# Redesigning a nanobody against an ACT domain-containing protein

The target is an ACT domain-containing protein from Alphaproteobacteria.

Target sequence: MPDAPAGPKQDAERCVRAIFFVTAPADPSLVPRLVEPFAKLGLTPSRLHISREDGDGAEVSADLRIQDIPANTAHLLEKALRRIVGVRSVIALVE

Starting nanobody, numbered sequentially along the chain: QVQLQESGGGSVQAGGSLKLSCAASGRTSSLEQMGWFRQAPGQDREFVATIIRSGGTAYADSVKGRFTISRDNAKNTGYLQMNSLKPEDTAVYYCAASFKVNNFLERGYDYWGQGTQVTVSS

Backbone model:
Amino acid sequence: MPDAPAGPKQDAERCVRAIFFVTAPADPSLVPRLVEPFAKLGLTPSRLHISREDGDGAEVSADLRIQDIPANTAHLLEKALRRIVGVRSVIALVE
Amino acid sequence: QVQLQESGGGSVQAGGSLKLSCAASGRTSSLEQMGWFRQAPGQDREFVATIIRSGGTAYADSVKGRFTISRDNAKNTGYLQMNSLKPEDTAVYYCAASFKVNNFLERGYDYWGQGTQVTVSS
Repeated sequence: MPDAPAGPKQDAERCVRAIFFVTAPADPSLVPRLVEPFAKLGLTPSRLHISREDGDGAEVSADLRIQDIPANTAHLLEKALRRIVGVRSVIALVE
Repeated sequence: QVQLQESGGGSVQAGGSLKLSCAASGRTSSLEQMGWFRQAPGQDREFVATIIRSGGTAYADSVKGRFTISRDNAKNTGYLQMNSLKPEDTAVYYCAASFKVNNFLERGYDYWGQGTQVTVSS
């Protein structure tokens, strides 16, 4: 990310690290849909870890991480993940 | 190694506020992440909020806008300000901590407090 020039756009130009935790019912099509928002933005997650949870295996959790992206891009990713059909929750930590 | 002690729990009417504290003691110099979880009777423990040393925060959707997590790194103490409390917020609240930034599952935290009861009545 380039250094920000002097001016009012500081948050949009700051690069961040983001962690997204997603829960959803188990669905064979979920994994491609979780990565699609990253691909559309030309990004590769630095971590993608998916687990079937204990019990009957009806739920999955996903830990998706990425760094060195603009803060606005992290926001777009969070909103895109929340819009995926079947996603129950998205918890995002941006630093 | 690290012990966590919650305080500030109690009973309040719906719409009220409480501030929970989590005091860390022991080898606390490297605590990176602190978080709050809660468990109502008959339910699984659920994530509430987390904060990392740099100040980044995340919240469960059910509490976003009503709860605020903060920390005082000099005192090794975390706080959870809970406003606009509802009966469904009634639970035992647990403080948790880790030396590294982890995901938001309870198994990502290394240290846990004993819990403090929060009861919100109609």

All structures and changes in binding described here come from prediction, not measurement.

## Step 1: L105F

L105F in the binder's CDR3 produces looser predicted binding than the template, meaning the best design so far, here the starting nanobody. The substitution trades a branched hydrophobic side chain for a larger aromatic one. Neither design can be placed reliably on the target, so contacts cannot explain the difference.

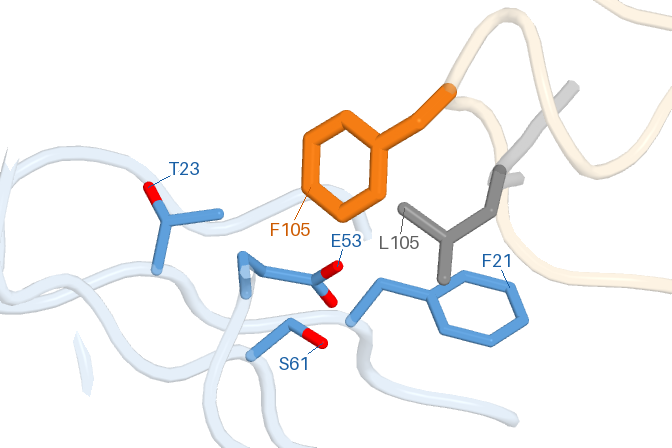
L105F beside target F21, T23, E53 and S61, with the old side chain gray, the new one orange and target residues blue. In every panel, a dashed line is a polar contact in that particular model; the description keeps to bonds found in a majority of the models.

## Step 2: G56V and A58W

The affinity of the G56V and A58W variant is estimated to be lower than the template's. Both substitutions add hydrophobic bulk to CDR2, and valine also restricts a backbone that glycine leaves flexible. The binding mode remains uncertain, and neither change can be blamed individually.

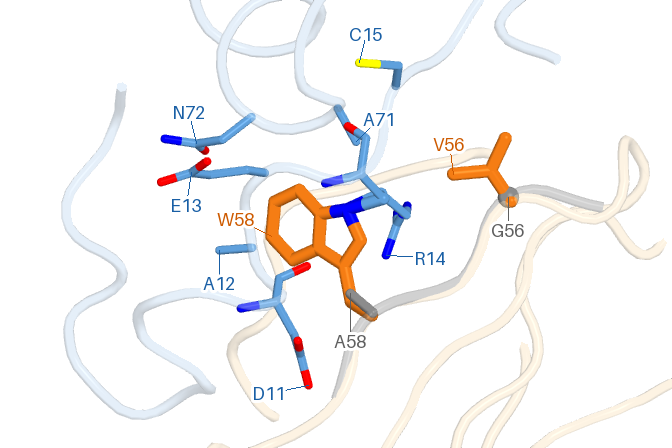
G56V and A58W near target D11 to C15, A71 and N72, with the old binder overlaid on the new pose.

## Step 3: I52N and R107Y

Following I52N in CDR2 and R107Y in CDR3, the modelled complex is less stable. One substitution makes a hydrophobic position polar, while the other replaces a positive charge with an aromatic ring. Without a dependable structure, their effects cannot be traced.

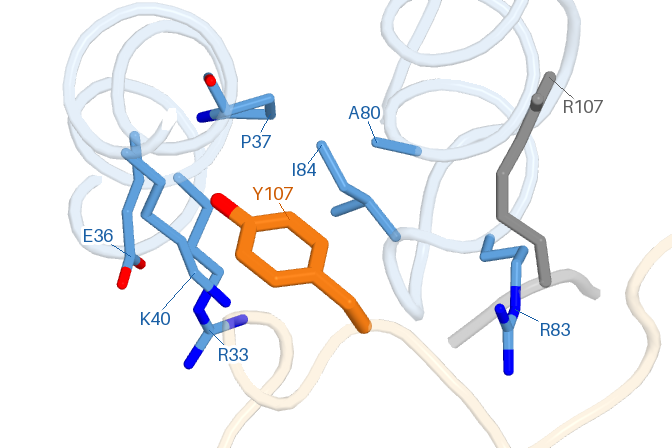
R107Y near target R33, E36, K40 and R83, with the old binder overlaid on the new pose.

## Step 4: F104Q

Carrying F104Q, the binder forms a predicted interaction that is weaker than the template's. Glutamine puts a polar amide in place of a CDR3 aromatic ring. Losing hydrophobic surface may be the cost, although neither model is firm enough to show it.

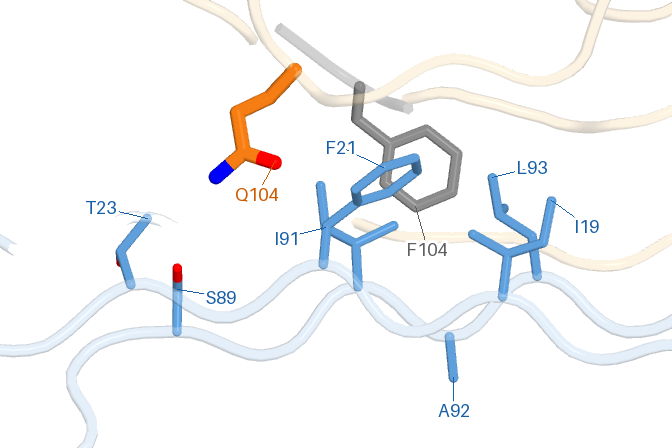
F104Q with target I19, F21, I91 and L93.

## Step 5: F104I

F104I produces looser computed binding than the template. Isoleucine keeps this CDR3 position hydrophobic, but is smaller and branched. The contacts are still unresolved, yet together with glutamine the result suggests that phenylalanine's size or flat shape matters.

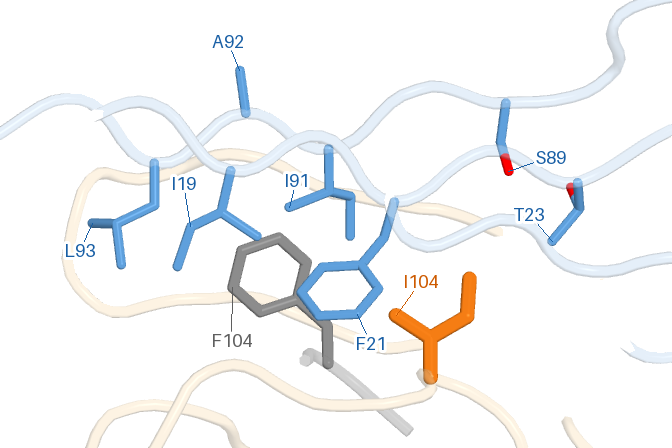
F104I with target I19, F21, I91 and L93.

## Step 6: G56I

The G56I variant's affinity is estimated to be lower than the template's. Again there is no trustworthy placement. Both variants with a branched side chain at this CDR2 position have lost ground, so the loop may need glycine's compactness or backbone freedom.

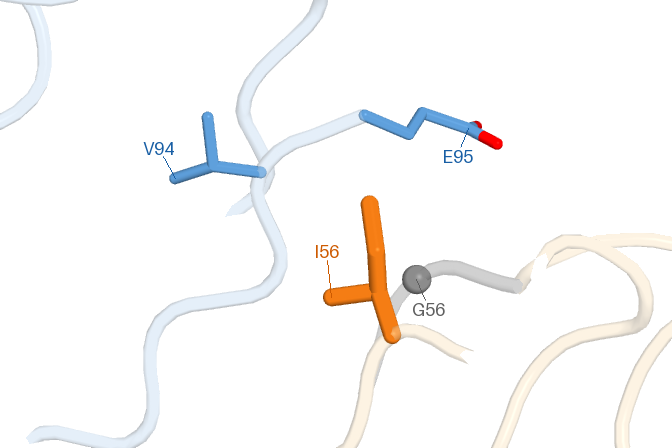
G56I with target V94 and E95.

## Step 7: N103D

Following N103D in CDR3, the complex is predicted to be far more stable, and this variant becomes the template. The binder now adopts a well-defined position, with D103 resting against F21 on a target strand.

Aspartate has nearly the same shape as asparagine, so the packing alone does not explain the gain. The added negative charge may favor a loop conformation that fits the target, or complement the target's nearby R65, though no salt bridge to it appears.

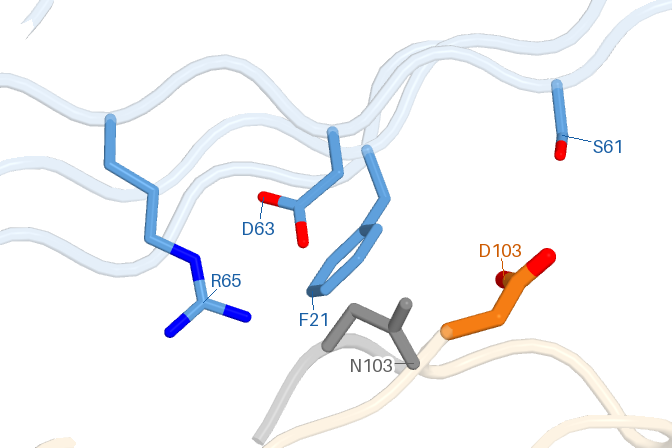
N103D with target F21, S61, D63 and R65.

## Step 8: N102L and R107K

Carrying N102L and R107K in CDR3, the binder is expected to interact more weakly than the template does. Leucine, like the asparagine before it, only grazes target F21. Lysine preserves arginine's salt bridge to E53 in a target loop, but loses its packing against that residue.

Elsewhere, binder K64 gains a salt bridge to target E78, while binder G56 loses its backbone hydrogen bond to target E95. The losses seem to outweigh the gain, but cannot be assigned to either substitution alone.

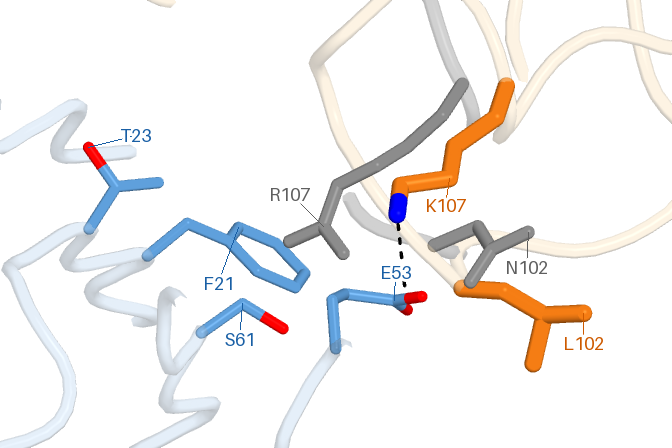
N102L and R107K with target F21, T23, E53 and S61.

## Step 9: D103F

D103F produces much looser predicted binding than the template. Aspartate lies against target F21, and an aromatic partner might seem a natural fit, but with phenylalanine the binder has no clear placement. The ring may be too large for this CDR3 position, and it also removes the charge introduced in step 7.

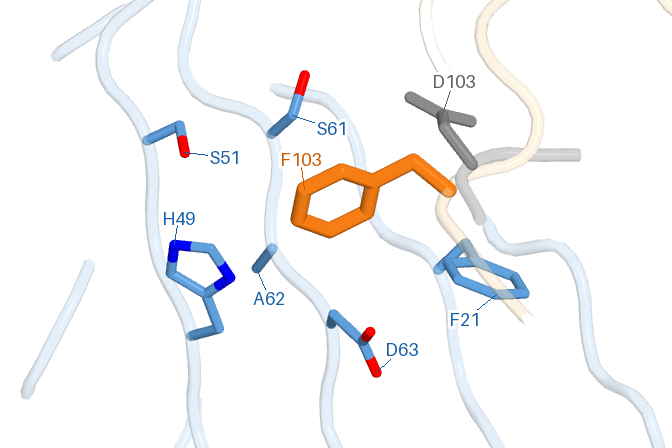
D103F with target F21, H49, S51 and D63.

## Step 10: T57A and F104I

With T57A in CDR2 and F104I in CDR3, affinity is estimated to be far lower than the template's. In the template, T57 only brushes target A92, L93 and V94, whereas F104 sits against the hydrophobic strand residues F21, I91 and L93. The variant has no settled binding mode. Disrupted packing at 104 is a plausible cause, though this pair alone cannot establish it.

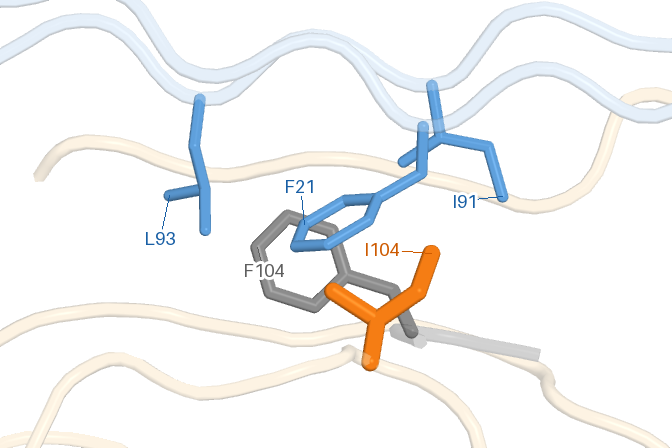
F104I with target F21, I91 and L93.

## Step 11: T57A

Following T57A alone, the modelled complex is more stable, and the substitution joins N103D in the template. Alanine still lightly touches target A92 and L93 but no longer reaches V94, while binder F104 extends its packing to target I19.

Trimming a marginal CDR2 side chain may let CDR3 seat more fully. The result also points to F104I as the damaging change in step 10.

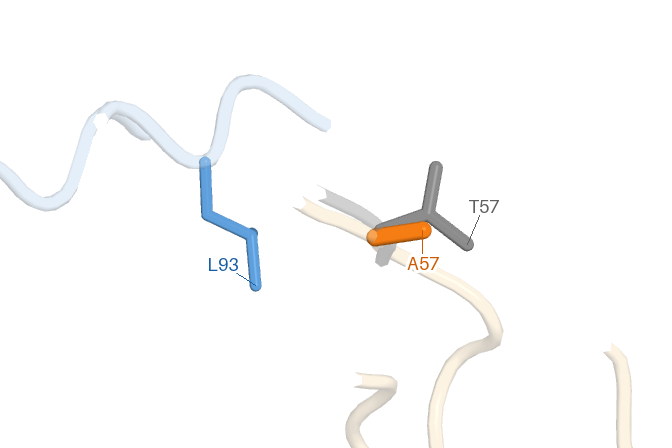
T57A with target L93.

## Step 12: R107D

Carrying R107D, the binder forms a much weaker predicted interaction than the template. Arginine at this CDR3 position packs against target E53, forms a salt bridge with it and hydrogen bonds to target S61. With aspartate, the placement becomes unreliable. A short acidic side chain would be expected to repel the glutamate that arginine attracts.

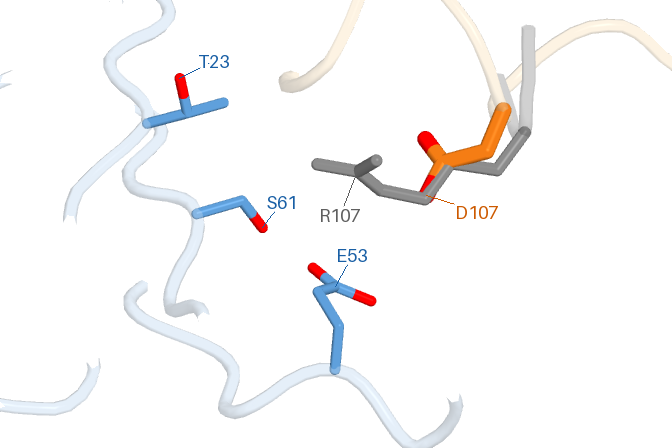
R107D near target T23, E53 and S61, overlaid on the earlier design's pose.

## Step 13: N102D and D103N

N102D and D103N together produce tighter computed binding, and both enter the template alongside T57A. The pair shifts the negative charge one place along CDR3 and restores the original asparagine at 103. That asparagine lies against target F21 as aspartate did, and binder L105 now packs there too.

At 102, a glancing contact with F21 gives way to an aspartate close to target D63. This meeting of like charges should be unfavorable, so better packing may compensate for it. The two substitutions share the credit, and suggest that the loop benefits from an acidic residue that need not sit at 103.

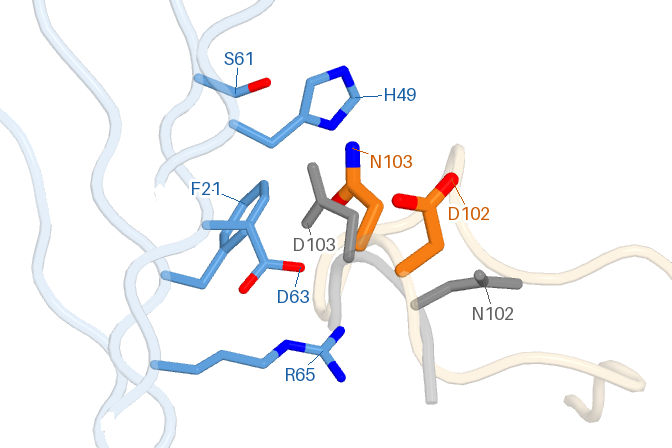
N102D and D103N with target F21, H49, D63 and R65.

## Step 14: S98G

The S98G variant's affinity is estimated to be far lower than the template's. Neither serine nor glycine at this position, near the base of CDR3, makes lasting contact with the target. Even so, binder G56 loses its backbone hydrogen bond to target E95, and binder L105 loses its packing on target I91. Serine may support the loop's shape, with glycine allowing too much movement.

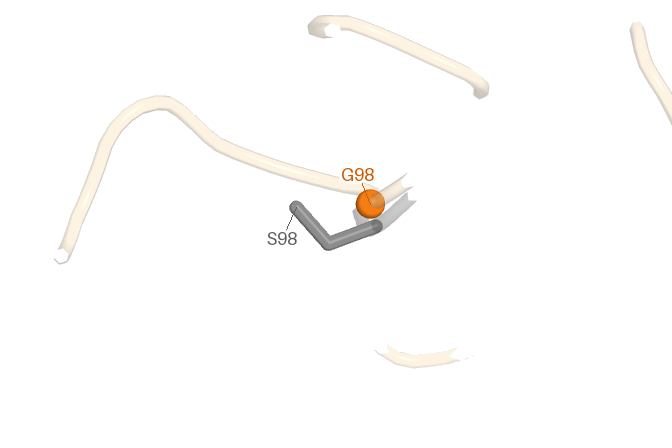
S98G, with no target residue close enough to be drawn.

## Step 15: V101D

Following V101D in CDR3, the complex is predicted to be much less stable. In the template, the backbone of V101 hydrogen bonds to R65 on a target strand. Aspartate could in principle pair with that arginine, yet the variant cannot be positioned with certainty. Valine may help hold the backbone in shape, or a charge directly beside binder D102 may disturb the loop.

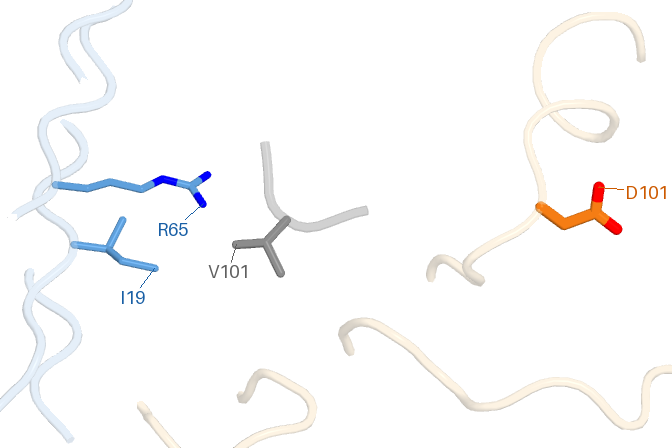
V101D near target I19 and R65, overlaid on the earlier design's pose.

## Step 16: R107Y

Carrying R107Y, the binder is expected to interact far more weakly than the template does. The salt bridge from R107 to target E53 is no longer possible, and the model does not settle on a binding mode. Tyrosine can donate a hydrogen bond, but that apparently cannot replace a positive charge.

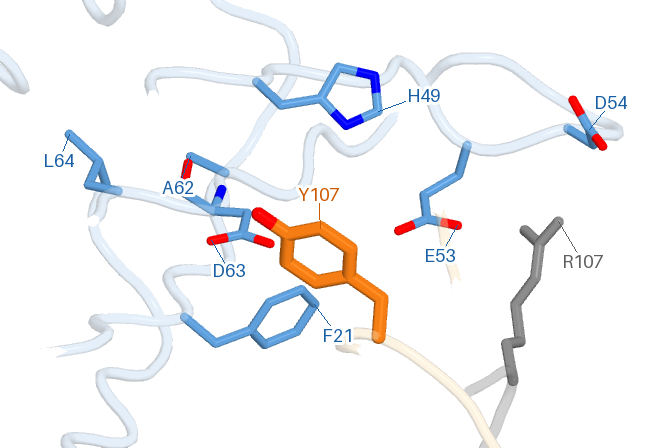
R107Y near target F21, H49, E53, D54 and D63, overlaid on the earlier design's pose.

## Step 17: R107M

R107M produces much looser predicted binding than the template. Methionine is long and flexible like arginine, but uncharged. The salt bridge with target E53 dwindles to a faint touch, and binder L105 loses its packing on target I91. Length alone seems insufficient, and the charge pair may also steady the rest of CDR3.

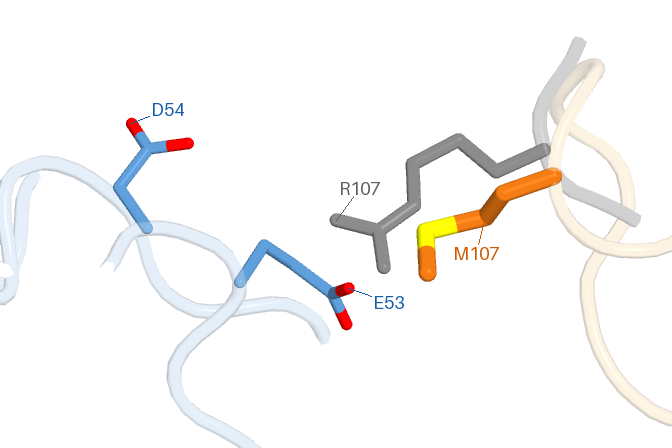
R107M with target E53 and D54.

## Step 18: R107D

The affinity of R107D, now tried on the template from step 13, is estimated to be far lower than that template's. As before, a salt bridge to target E53 gives way to an undefined binding mode. Repulsion from this acidic target loop, which also carries D54, would account for both results.

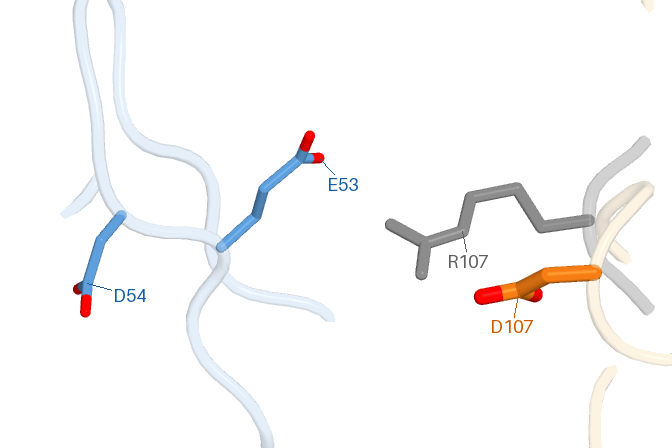
R107D with target E53 and D54.

## The resulting design

The best design is the one from step 13, with a well-defined modelled interface and far stronger predicted binding than the starting nanobody. Because position 103 has returned to asparagine, it differs from the start only by T57A and N102D.

Final sequence: QVQLQESGGGSVQAGGSLKLSCAASGRTSSLEQMGWFRQAPGQDREFVATIIRSGGAAYADSVKGRFTISRDNAKNTGYLQMNSLKPEDTAVYYCAASFKVDNFLERGYDYWGQGTQVTVSS

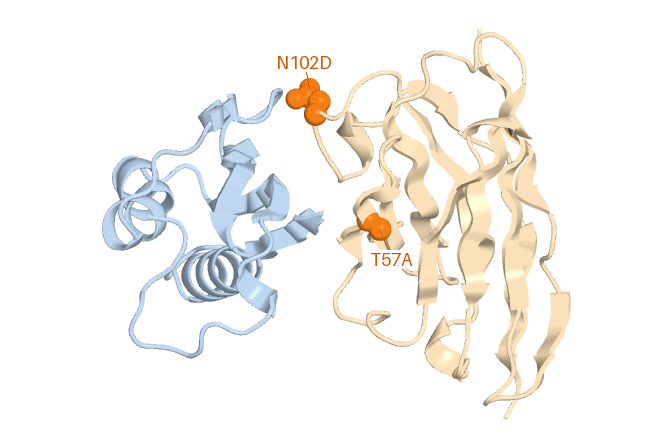
The final complex, with the target pale blue, the binder pale orange and side chains that differ from the start as orange spheres.

## What this target wants from a binder

The predictions favor hydrophobic coverage of the target's strand residues I19, F21, I91 and L93. Binder F104 reaches across this patch and is preferred to isoleucine or glutamine. Around it, binder L105 packs on F21 and I91, N103 on F21, framework F47 on I91, and I52 and A58 on L93.

Polar contacts border the patch. The best supported is the salt bridge from binder R107 to target E53, where arginine is favored over neutral or acidic replacements. Lysine keeps the bridge, but is tried only in a pair that fares worse. Binder S54 and the G56 backbone hydrogen bond to target E95, and the V101 backbone to target R65. Framework residues D61 and K64 form salt bridges with the target's helical R82 and E78, respectively, although K64 also lies near the like-charged R82. These framework positions are never varied, so their importance is untested.

The models also favor an aspartate at binder position 102 or 103, alanine at 57, and the original G56, S98 and V101. They argue against bulk at 56 or 103, glycine at 98, aspartate at 101, and giving up either the aromatic ring at 104 or the positive charge at 107.